# Tuning a minibinder against a Marsarchaeota nitroreductase domain

The starting design is a 78-residue minibinder with three helices, modelled against a nitroreductase domain-containing protein from Candidatus Marsarchaeota.

Target: MDLYEAIRKRVACRAFTKQMVPKEKILKILEAGNMAPSPENYQPWEFIIIEDPKIREALTELKLESRRQVLKETYPNLNDEEIEKRVQGNKTALQTASYLIAVCYKDVDNPAETGNMKLSFSSIAAWTCISYMWLAATAEGLGMSPTFYSYHVYNKVKKLLGLPENYHLAAVIRIGYPAKKPLGRKKTVKPLKSKLHLNTFGNPYSLTME

Starting binder: GNPNEFTLEELNAIERRLLRIRKRIMDKYGVDGDPISAMTKAKSPEQAYLNLIIAEDRMFVVEALFIEVHIQKEKLAQ

Predicted starting complex, target first:
């Protein structure tokens, strides 16, 4: 599909079919991400292709623990039994996705390169990479979604994946054929017209001649 | 302190805001991968599935920011 159709269709994909994605399509998605911009073009991202079912299972178990910790932190009045019901009721897209790809990045801590800014430009670059991957996956007719690990388990995931100390995990990307199309368009997008300003903030910009 | 780095106080303030935002998303759409909470917010199985998609789509920036706060806190502890 064309770029603009992919932009309109891109959403998180939570369920995948059992159809195997051809490796060629995965390589196209990775190449798209690898072309993302970065400060000084240093391209800090790295891709770990996860094919070992034991590592996939360990990532799944760590996600369940991550979910458990997030539920406890967000809803402190839930008891352990209710938390376990919610965790076990989880649809584990990590187990059904055709591919798991960990997107990690090197921590650039050189102040001269970052200008001593408070933001991590390496993290921004990694998420730009993931955004390119997401559009490319959508254009190939695939679903994609990042898997996050809360700070409670984050270092365990880094150790499982063998990340060196100066590398960080952005997300474990799930890729596959979508099991179900979205039920109509439910994504709320604020009208572009309300976000346009002519020359200075607050001065309206017209999209039409009228 | 280094004016180009976050202080621990600033990181804690950012984290508290992220906790509130995460709770707002979870309350409205359910927890990512938790079909029970999604069902309690929906009138149909189709709406529950859509709510989980929306929750994940809204949450990924928040989760990335939690990780950045974690990384910055670890740097301060070194």
């Amino acid at each position: 599909m064309d770029l603009y159709e992919a932009i309109r269709k891109r959403v998180a994909c939570r369920a995948f079919t059992k159809q195997m994605v051809p490796k060629e399509k995965i390589l196209k998605i990775l190449e798209a991400g690898n072309m993302a911009p970065s400060p000084e073009n240093y391209q800090p991202w790295e891709f770990i292709i996860i094919e070992d079912p034991k590592i996939r299972e360990a990532l799944t178990e760590l996600k369940l623990e991550s979910r458990r910790q997030v539920l406890k932190e967000t809803y402190p009045n839930l008891n352990d039994e209710e938390i376990e019901k919610r965790v076990q009721g989880n649809k584990t897209a990590l187990q059904t996705a055709s591919y798991l790809i960990a997107v990690c990045y090197k921590d650039v801590d050189n102040p001269a390169e970052t200008g001593n800014m408070k933001l991590s430009f390496s993290s921004i670059a990694a998420w730009t990479c993931i955004s390119y991957m997401w559009l490319a996956a959508t254009a190939e007719g695939l679903g994609m979604s990042p898997t996050f690990y809360s700070y409670h388990v984050y270092n365990k995931v880094k150790k499982l994946l063998g990340l060196p100390e100066n590398y960080h995990l952005a997300a474990v990307i799930r890729i596959g054929y979508p099991a179900k199309k979205p039920l109509g368009r439910k994504k709320t997008v604020k009208p572009l017209k309300s976000k346009l300003h002519l020359n200075t903030f607050g001065n309206p910009y017209s999209l039409t001649m009228e | 302190g280094n004016p180009n780095e976050f202080t621990l106080e600033e990181l804690n303030a950012i984290e508290r805001r992220l906790l509130r935002i995460r709770k707002r998303i979870m309350d409205k759409y359910g927890v990512d991968g938790d079909p029970i909470s999604a069902m309690t917010k929906a009138k149909s199985p189709e709406q529950a599935y859509l709510n989980l998609i929306i929750a994940e789509d809204r949450m990924f920036v928040v989760e990335a920011l939690f990780i950045e706060v974690h990384i910055q806190k670890e740097k301060l502890a070194q």

Helix 3 supplies much of the interface. Its E56 and D57 meet target arginines R10, R14 and R174, while its F60 nestles among target W127, W134 and F148. Helix 1 lies along target V70, E73, T74 and Y75, and helix 2 and the loop before it face target K85 and R86.

All structures and changes in binding here come from computation, not experiment. Each step mutates the incumbent, the best design so far.

## Step 1: Y49E

Q: Binder Y49, on helix 3, only grazes target R14, A15 and K180. What does glutamate do here?

A: It is predicted to improve binding, and this design becomes the incumbent. E49 forms salt bridges with target R14 and K180, so an acid probably suits this basic patch better than a loosely placed ring.

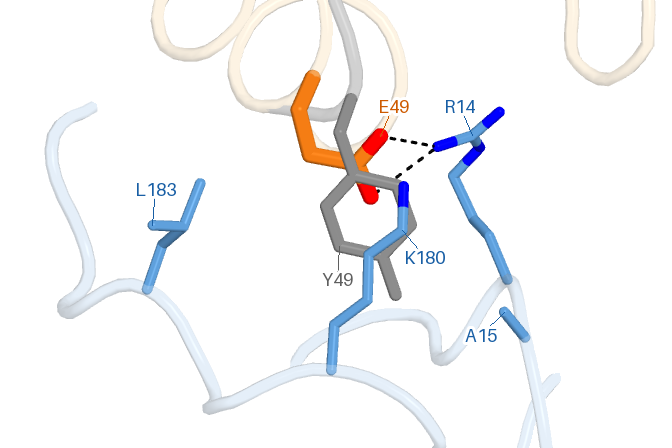
Y49E beside target R14, A15, K180 and L183, with the old side chain gray, the new one orange and target residues blue. These views use one predicted model apiece and draw its polar contacts as dashes; a bond that most other predictions lack is treated as absent in the text.

## Step 2: F6E/S37Q/H70I

Q: Binder F6 rests on target K118, S37 brushes target R86, and H70 lies against target Y151 and Y154 while hydrogen bonding to N155. What if all three change?

A: The trio is predicted to impair binding and is dropped. E6 has no lasting partner, Q37 stays peripheral, and I70 keeps only target Y151. Losing either ring could explain the result.

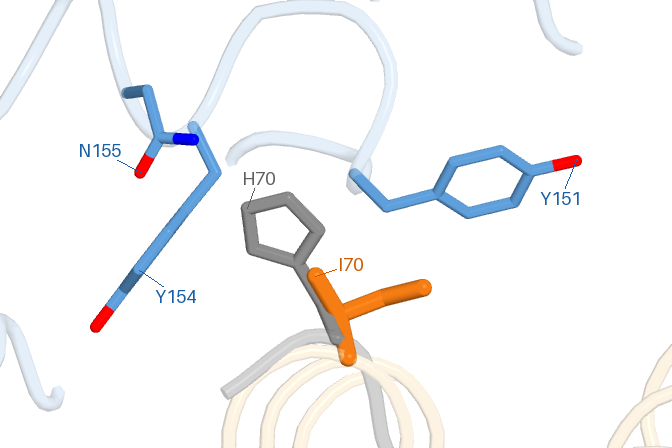
H70I with target Y151, Y154 and N155.

## Step 3: E5Y/L52V/Q78R

Q: Binder E5 skims target K118, L52 leans on target R14, and the terminal Q78 hydrogen bonds to target E165. How do their replacements fare?

A: Predicted binding is about the same, so the incumbent stays. Y5 reaches target P111, V52 still meets target R14, and R78 forms a salt bridge with target E165. Losses elsewhere, including binder D34's pairing with target R86, may offset these gains.

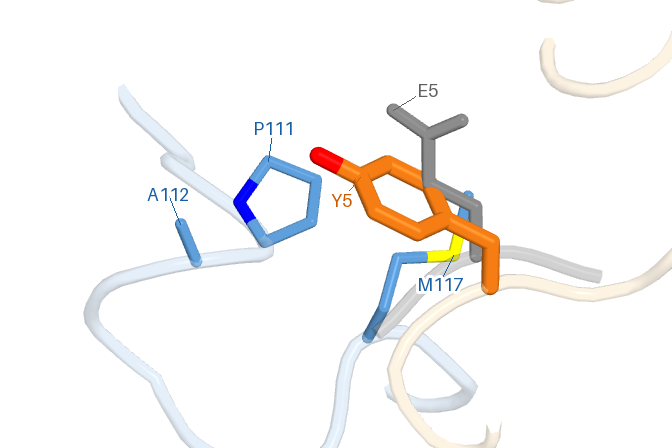
E5Y near target P111, A112 and M117.

## Step 4: M26L

Q: Binder M26, on helix 1, fits against target V70, T74 and Y75. Can leucine do the same job?

A: The swap is predicted to impair binding, and methionine stays. L26 retains target T74 and Y75 but misses V70, suggesting that the longer, unbranched side chain spans this surface better. Binder H70 also loses its hydrogen bond to target N155.

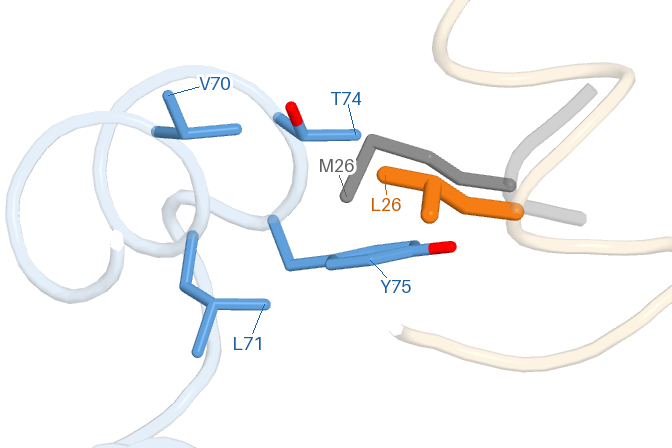
M26L against target V70, L71, T74 and Y75.

## Step 5: N4W/E49W/L50Y

Q: Binder N4 contacts target P111 and hydrogen bonds to the target backbone at G115. E49 pairs with target R14 and K180, and L50 grazes target L183 and K186. What happens with aromatics at all three?

A: Together they are predicted to impair binding, and none is kept. W4 makes backbone hydrogen bonds with target M117 and K118, Y50 settles on target L183, and W49 lies against target A15 and K180. Given step 1, the lost salt bridges at position 49 are a plausible cause, though that mutation is not isolated.

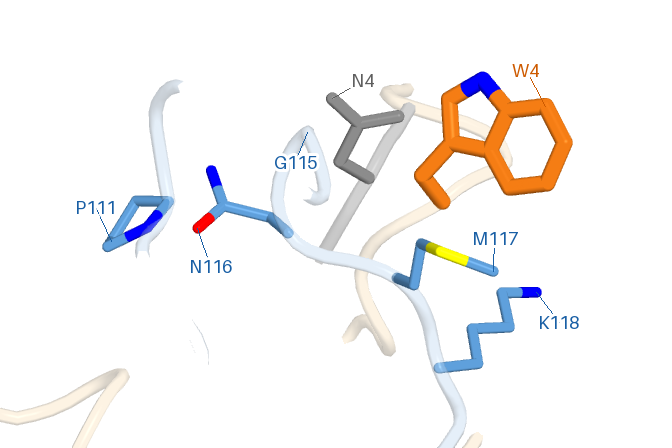
N4W with target P111, G115, N116, M117 and K118.

## Step 6: A64F

Q: Binder A64, on helix 3, sits against target W127. Does a much larger side chain matter?

A: Binding is predicted to change little, and alanine remains. F64 meets the same tryptophan, while contacts elsewhere are both gained and lost. There appears to be room for a ring but no net reward.

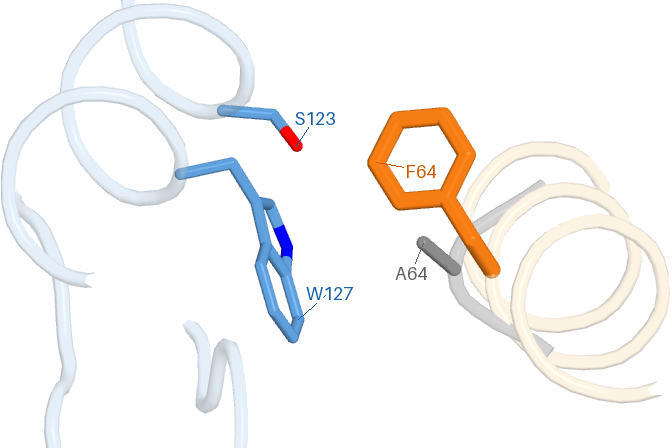
A64F beside target S123 and W127.

## Step 7: N4H

Q: Binder N4, in the opening loop, touches target P111 and bonds to the backbone of target G115. How does histidine compare?

A: The prediction is essentially level, and the incumbent holds. H4 only skims target G115, M117 and K118, which suggests that the asparagine's hydrogen bond contributes little.

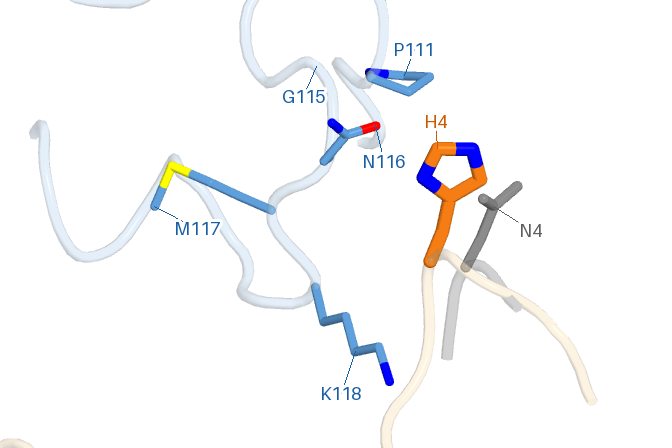
N4H near target P111, G115, N116, M117 and K118.

## Step 8: N4W/V31D/E68L

Q: Binder N4 meets target P111 and G115, V31 brushes target R67, and E68 lightly contacts target Y105, S120 and S123. What does this combination do?

A: It is predicted to leave binding much as it is, and is set aside. W4 rests on target N116, and L68 remains marginal. D31 pairs with target R86 as binder D34 lets go of it, so one acid may simply replace another.

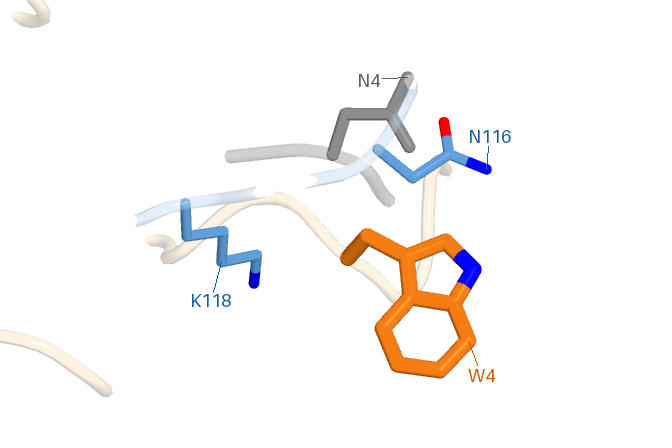
N4W with target N116 and K118, the old binder laid onto the new pose.

## Step 9: D57E

Q: Binder D57, on helix 3, forms salt bridges with target R10 and K187. What comes of lengthening it by one carbon?

A: The mutation is predicted to improve binding and joins the incumbent. E57 gives up target K187 but keeps R10, fits against target V11 and A12, and hydrogen bonds to the A12 backbone. With the charge unchanged, the extra reach is the likely benefit.

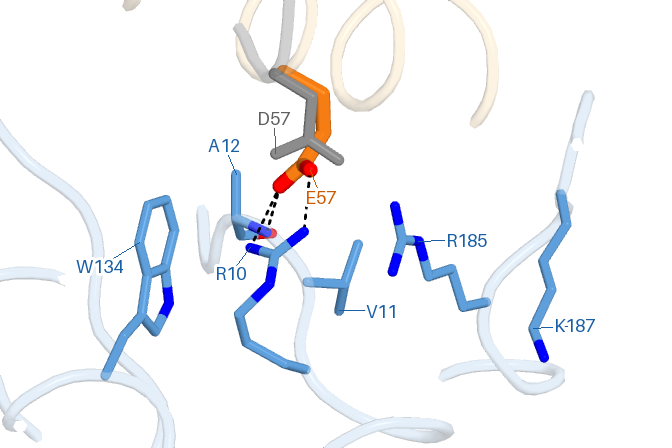
D57E among target R10, V11, A12, W134, R185 and K187.

## Step 10: F6Y

Q: In the incumbent, binder F6 lies across target K118 and L119. Does adding a hydroxyl make a difference?

A: No real change in binding is predicted, so F6 stays. Y6 still covers target K118, though no longer L119. A ring against the lysine's carbon chain may be enough here.

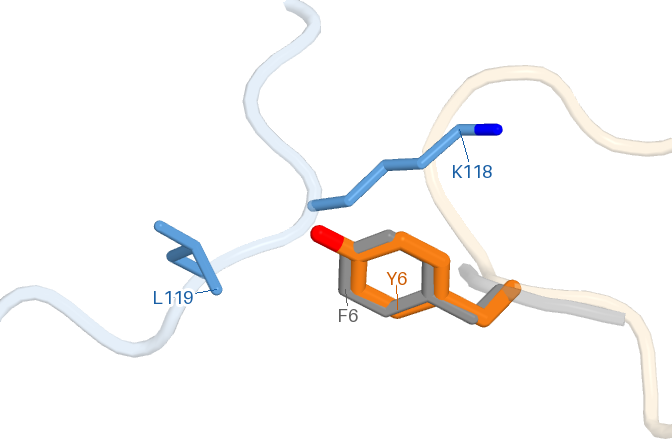
F6Y beside target K118 and L119.

## Step 11: L19K/I53V

Q: Binder L19, on helix 1, touches target E73, and I53, on helix 3, leans on target R14. What do lysine and valine bring?

A: The pair is predicted to improve binding, and both carry forward. K19 keeps the contact with target E73 and adds a salt bridge to it, while V53 still meets target R14. The new charge pair is an appealing explanation, but neither mutation is tested alone.

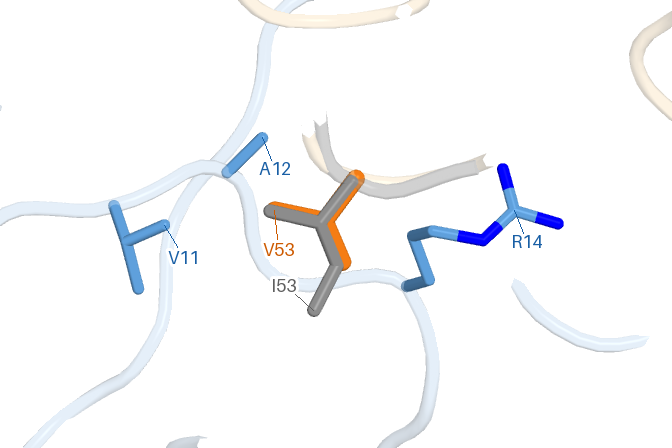
I53V with target V11, A12 and R14.

## Step 12: P3G/K23V/R58L

Q: Binder P3 grazes target K118, K23 rests on target T74, and R58 has no consistent target partner. How does changing them play out?

A: This set is predicted to impair binding severely and is discarded. G3 and V23 keep the same neighbours and L58 still has no target partner, so the direct contacts do not explain the drop. Binder D32 loses its salt bridge with target R14, but that also happens in neutral steps. The binder's own fold may suffer, since valine is a poor helix former.

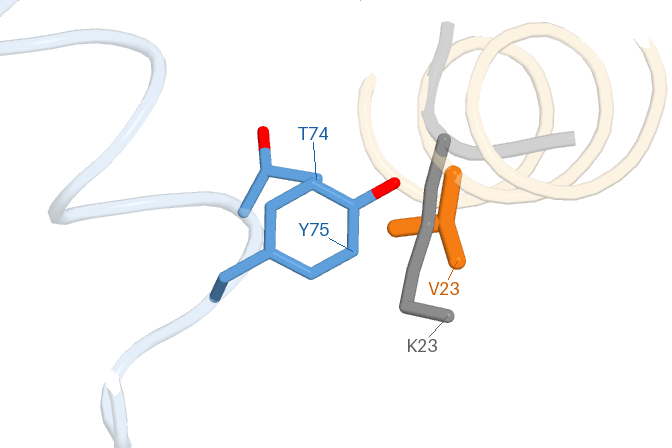
K23V against target T74 and Y75.

## Step 13: V31N

Q: Binder V31, in the loop after helix 1, now sits against target L71. What if it becomes polar?

A: Predicted binding hardly moves, and valine is retained. N31 makes no stable target contact, so the small hydrophobic contact seems dispensable.

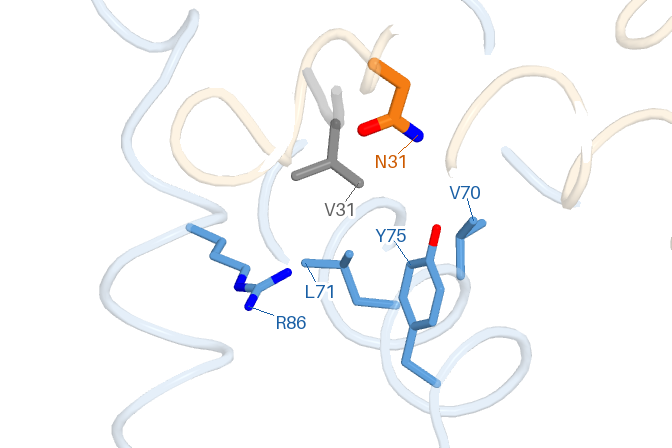
V31N near target V70, L71, Y75 and R86.

## Step 14: T40E/V53I/F60I

Q: Binder T40, on helix 2, has no regular target contact, V53 touches target R14, and F60 sits among target W127, W134, P146 and F148. What follows from mutating all three?

A: The combination is predicted to improve binding and becomes the incumbent. E40 gains a salt bridge with target R86, the restored I53 stays on target R14, and I60 keeps the phenylalanine's partners. Added charge pairing, a better hydrophobic fit or both could be responsible.

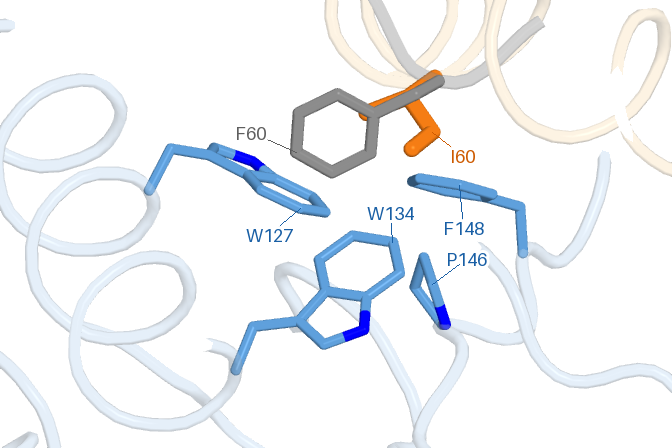
F60I among target W127, W134, P146 and F148.

## Step 15: I36D

Q: Binder I36, on helix 2, lies along target K85. How does an acid fare next to that lysine?

A: Binding is predicted to stay about level, and I36 remains. D36 forms a salt bridge with target K85, while binder D32 loses its own with target R67. The new pairing may only make up for what is given away.

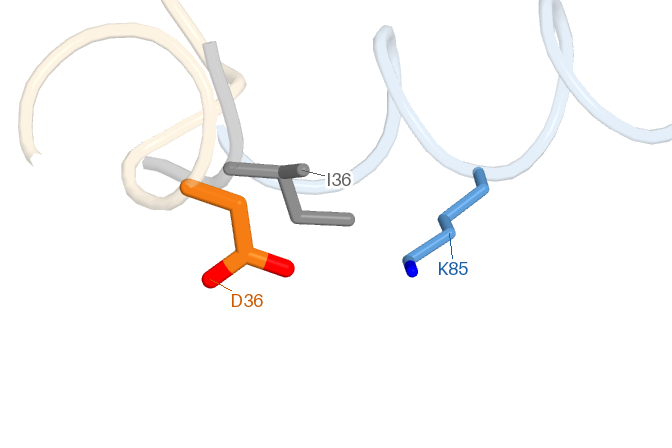
I36D beside target K85.

## Step 16: K23M/D32Q/E63Y

Q: Binder K23 touches target T74, D32 pairs with target R14 and R67, and E63 rests on target F148. What if all three lose their charge?

A: The change is predicted to impair binding, so the incumbent stands. M23 and Y63 keep the same partners, but Q32 trades the salt bridges for a backbone hydrogen bond to target R67. Binder G33 also loses its backbone bond with target G89. A looser loop is a plausible cause, although the other mutations may contribute.

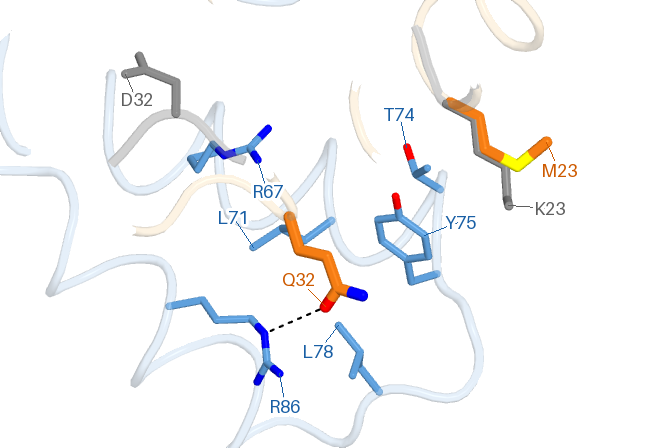
D32Q and K23M with target R67, L71, T74, Y75, L78 and R86, the old binder laid onto the new pose.

## Step 17: D34A

Q: Binder D34, just before helix 2, forms a salt bridge with target R86. What does trimming it to alanine do?

A: It is predicted to leave binding roughly unchanged and is not adopted. A34 only brushes target R86. Binder E40 also pairs with that arginine in the incumbent, which may make D34 redundant.

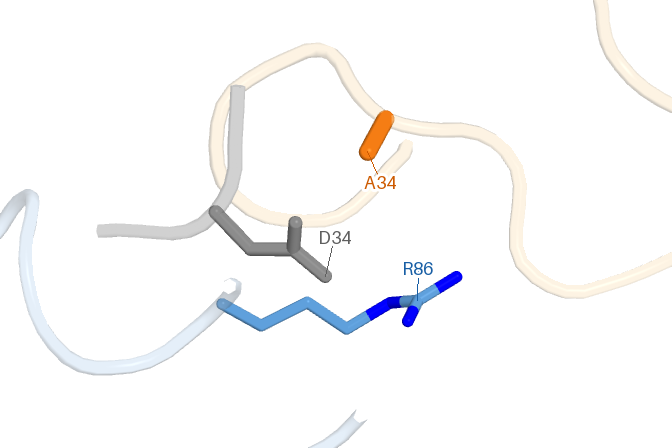
D34A with target R86, the old binder laid onto the new pose.

## The final design: L19K/T40E/Y49E/D57E/F60I

The incumbent from step 14 is the best overall, and its mutations together are predicted to improve binding greatly over the start.

Final binder: GNPNEFTLEELNAIERRLKRIRKRIMDKYGVDGDPISAMEKAKSPEQAELNLIIAEERMIVVEALFIEVHIQKEKLAQ

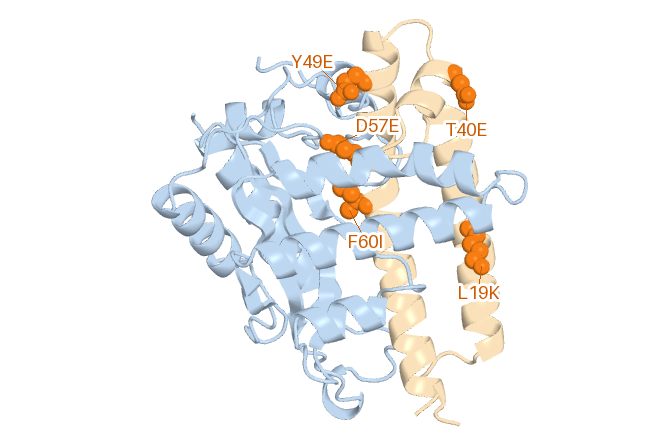
The final complex, with the target pale blue, the binder pale orange and side chains that differ from the start as orange spheres.

## What this target wants

The predictions favor acids facing the target's basic residues. The clearest cases are binder E49, against target R14 and K180, and E57, which reaches target R10 and the A12 backbone. Binder D32, E40 and E56 extend this pattern, and K19 and R22 reverse it against target E73. The support for E40 and K19 comes only from combined mutations.

Hydrophobic contacts carry much of the rest. The favored design has a flexible methionine at binder position 26 across target V70, T74 and Y75, and isoleucine at 60 among target W127, W134 and F148. Binder I67 and H70 continue along the aromatic surface at target Y154, with the histidine also bonding to target N155. Positions 4, 31, 34, 36 and 64 tolerate the substitutions in the neutral steps without a predicted gain.

The predictions argue against leucine at 26. Less specifically, they disfavor the combinations that remove the acid at 32 or 49 or the rings at 6 and 70, and above all P3G/K23V/R58L, whose large predicted cost shows that residues with little target contact are not necessarily free to change.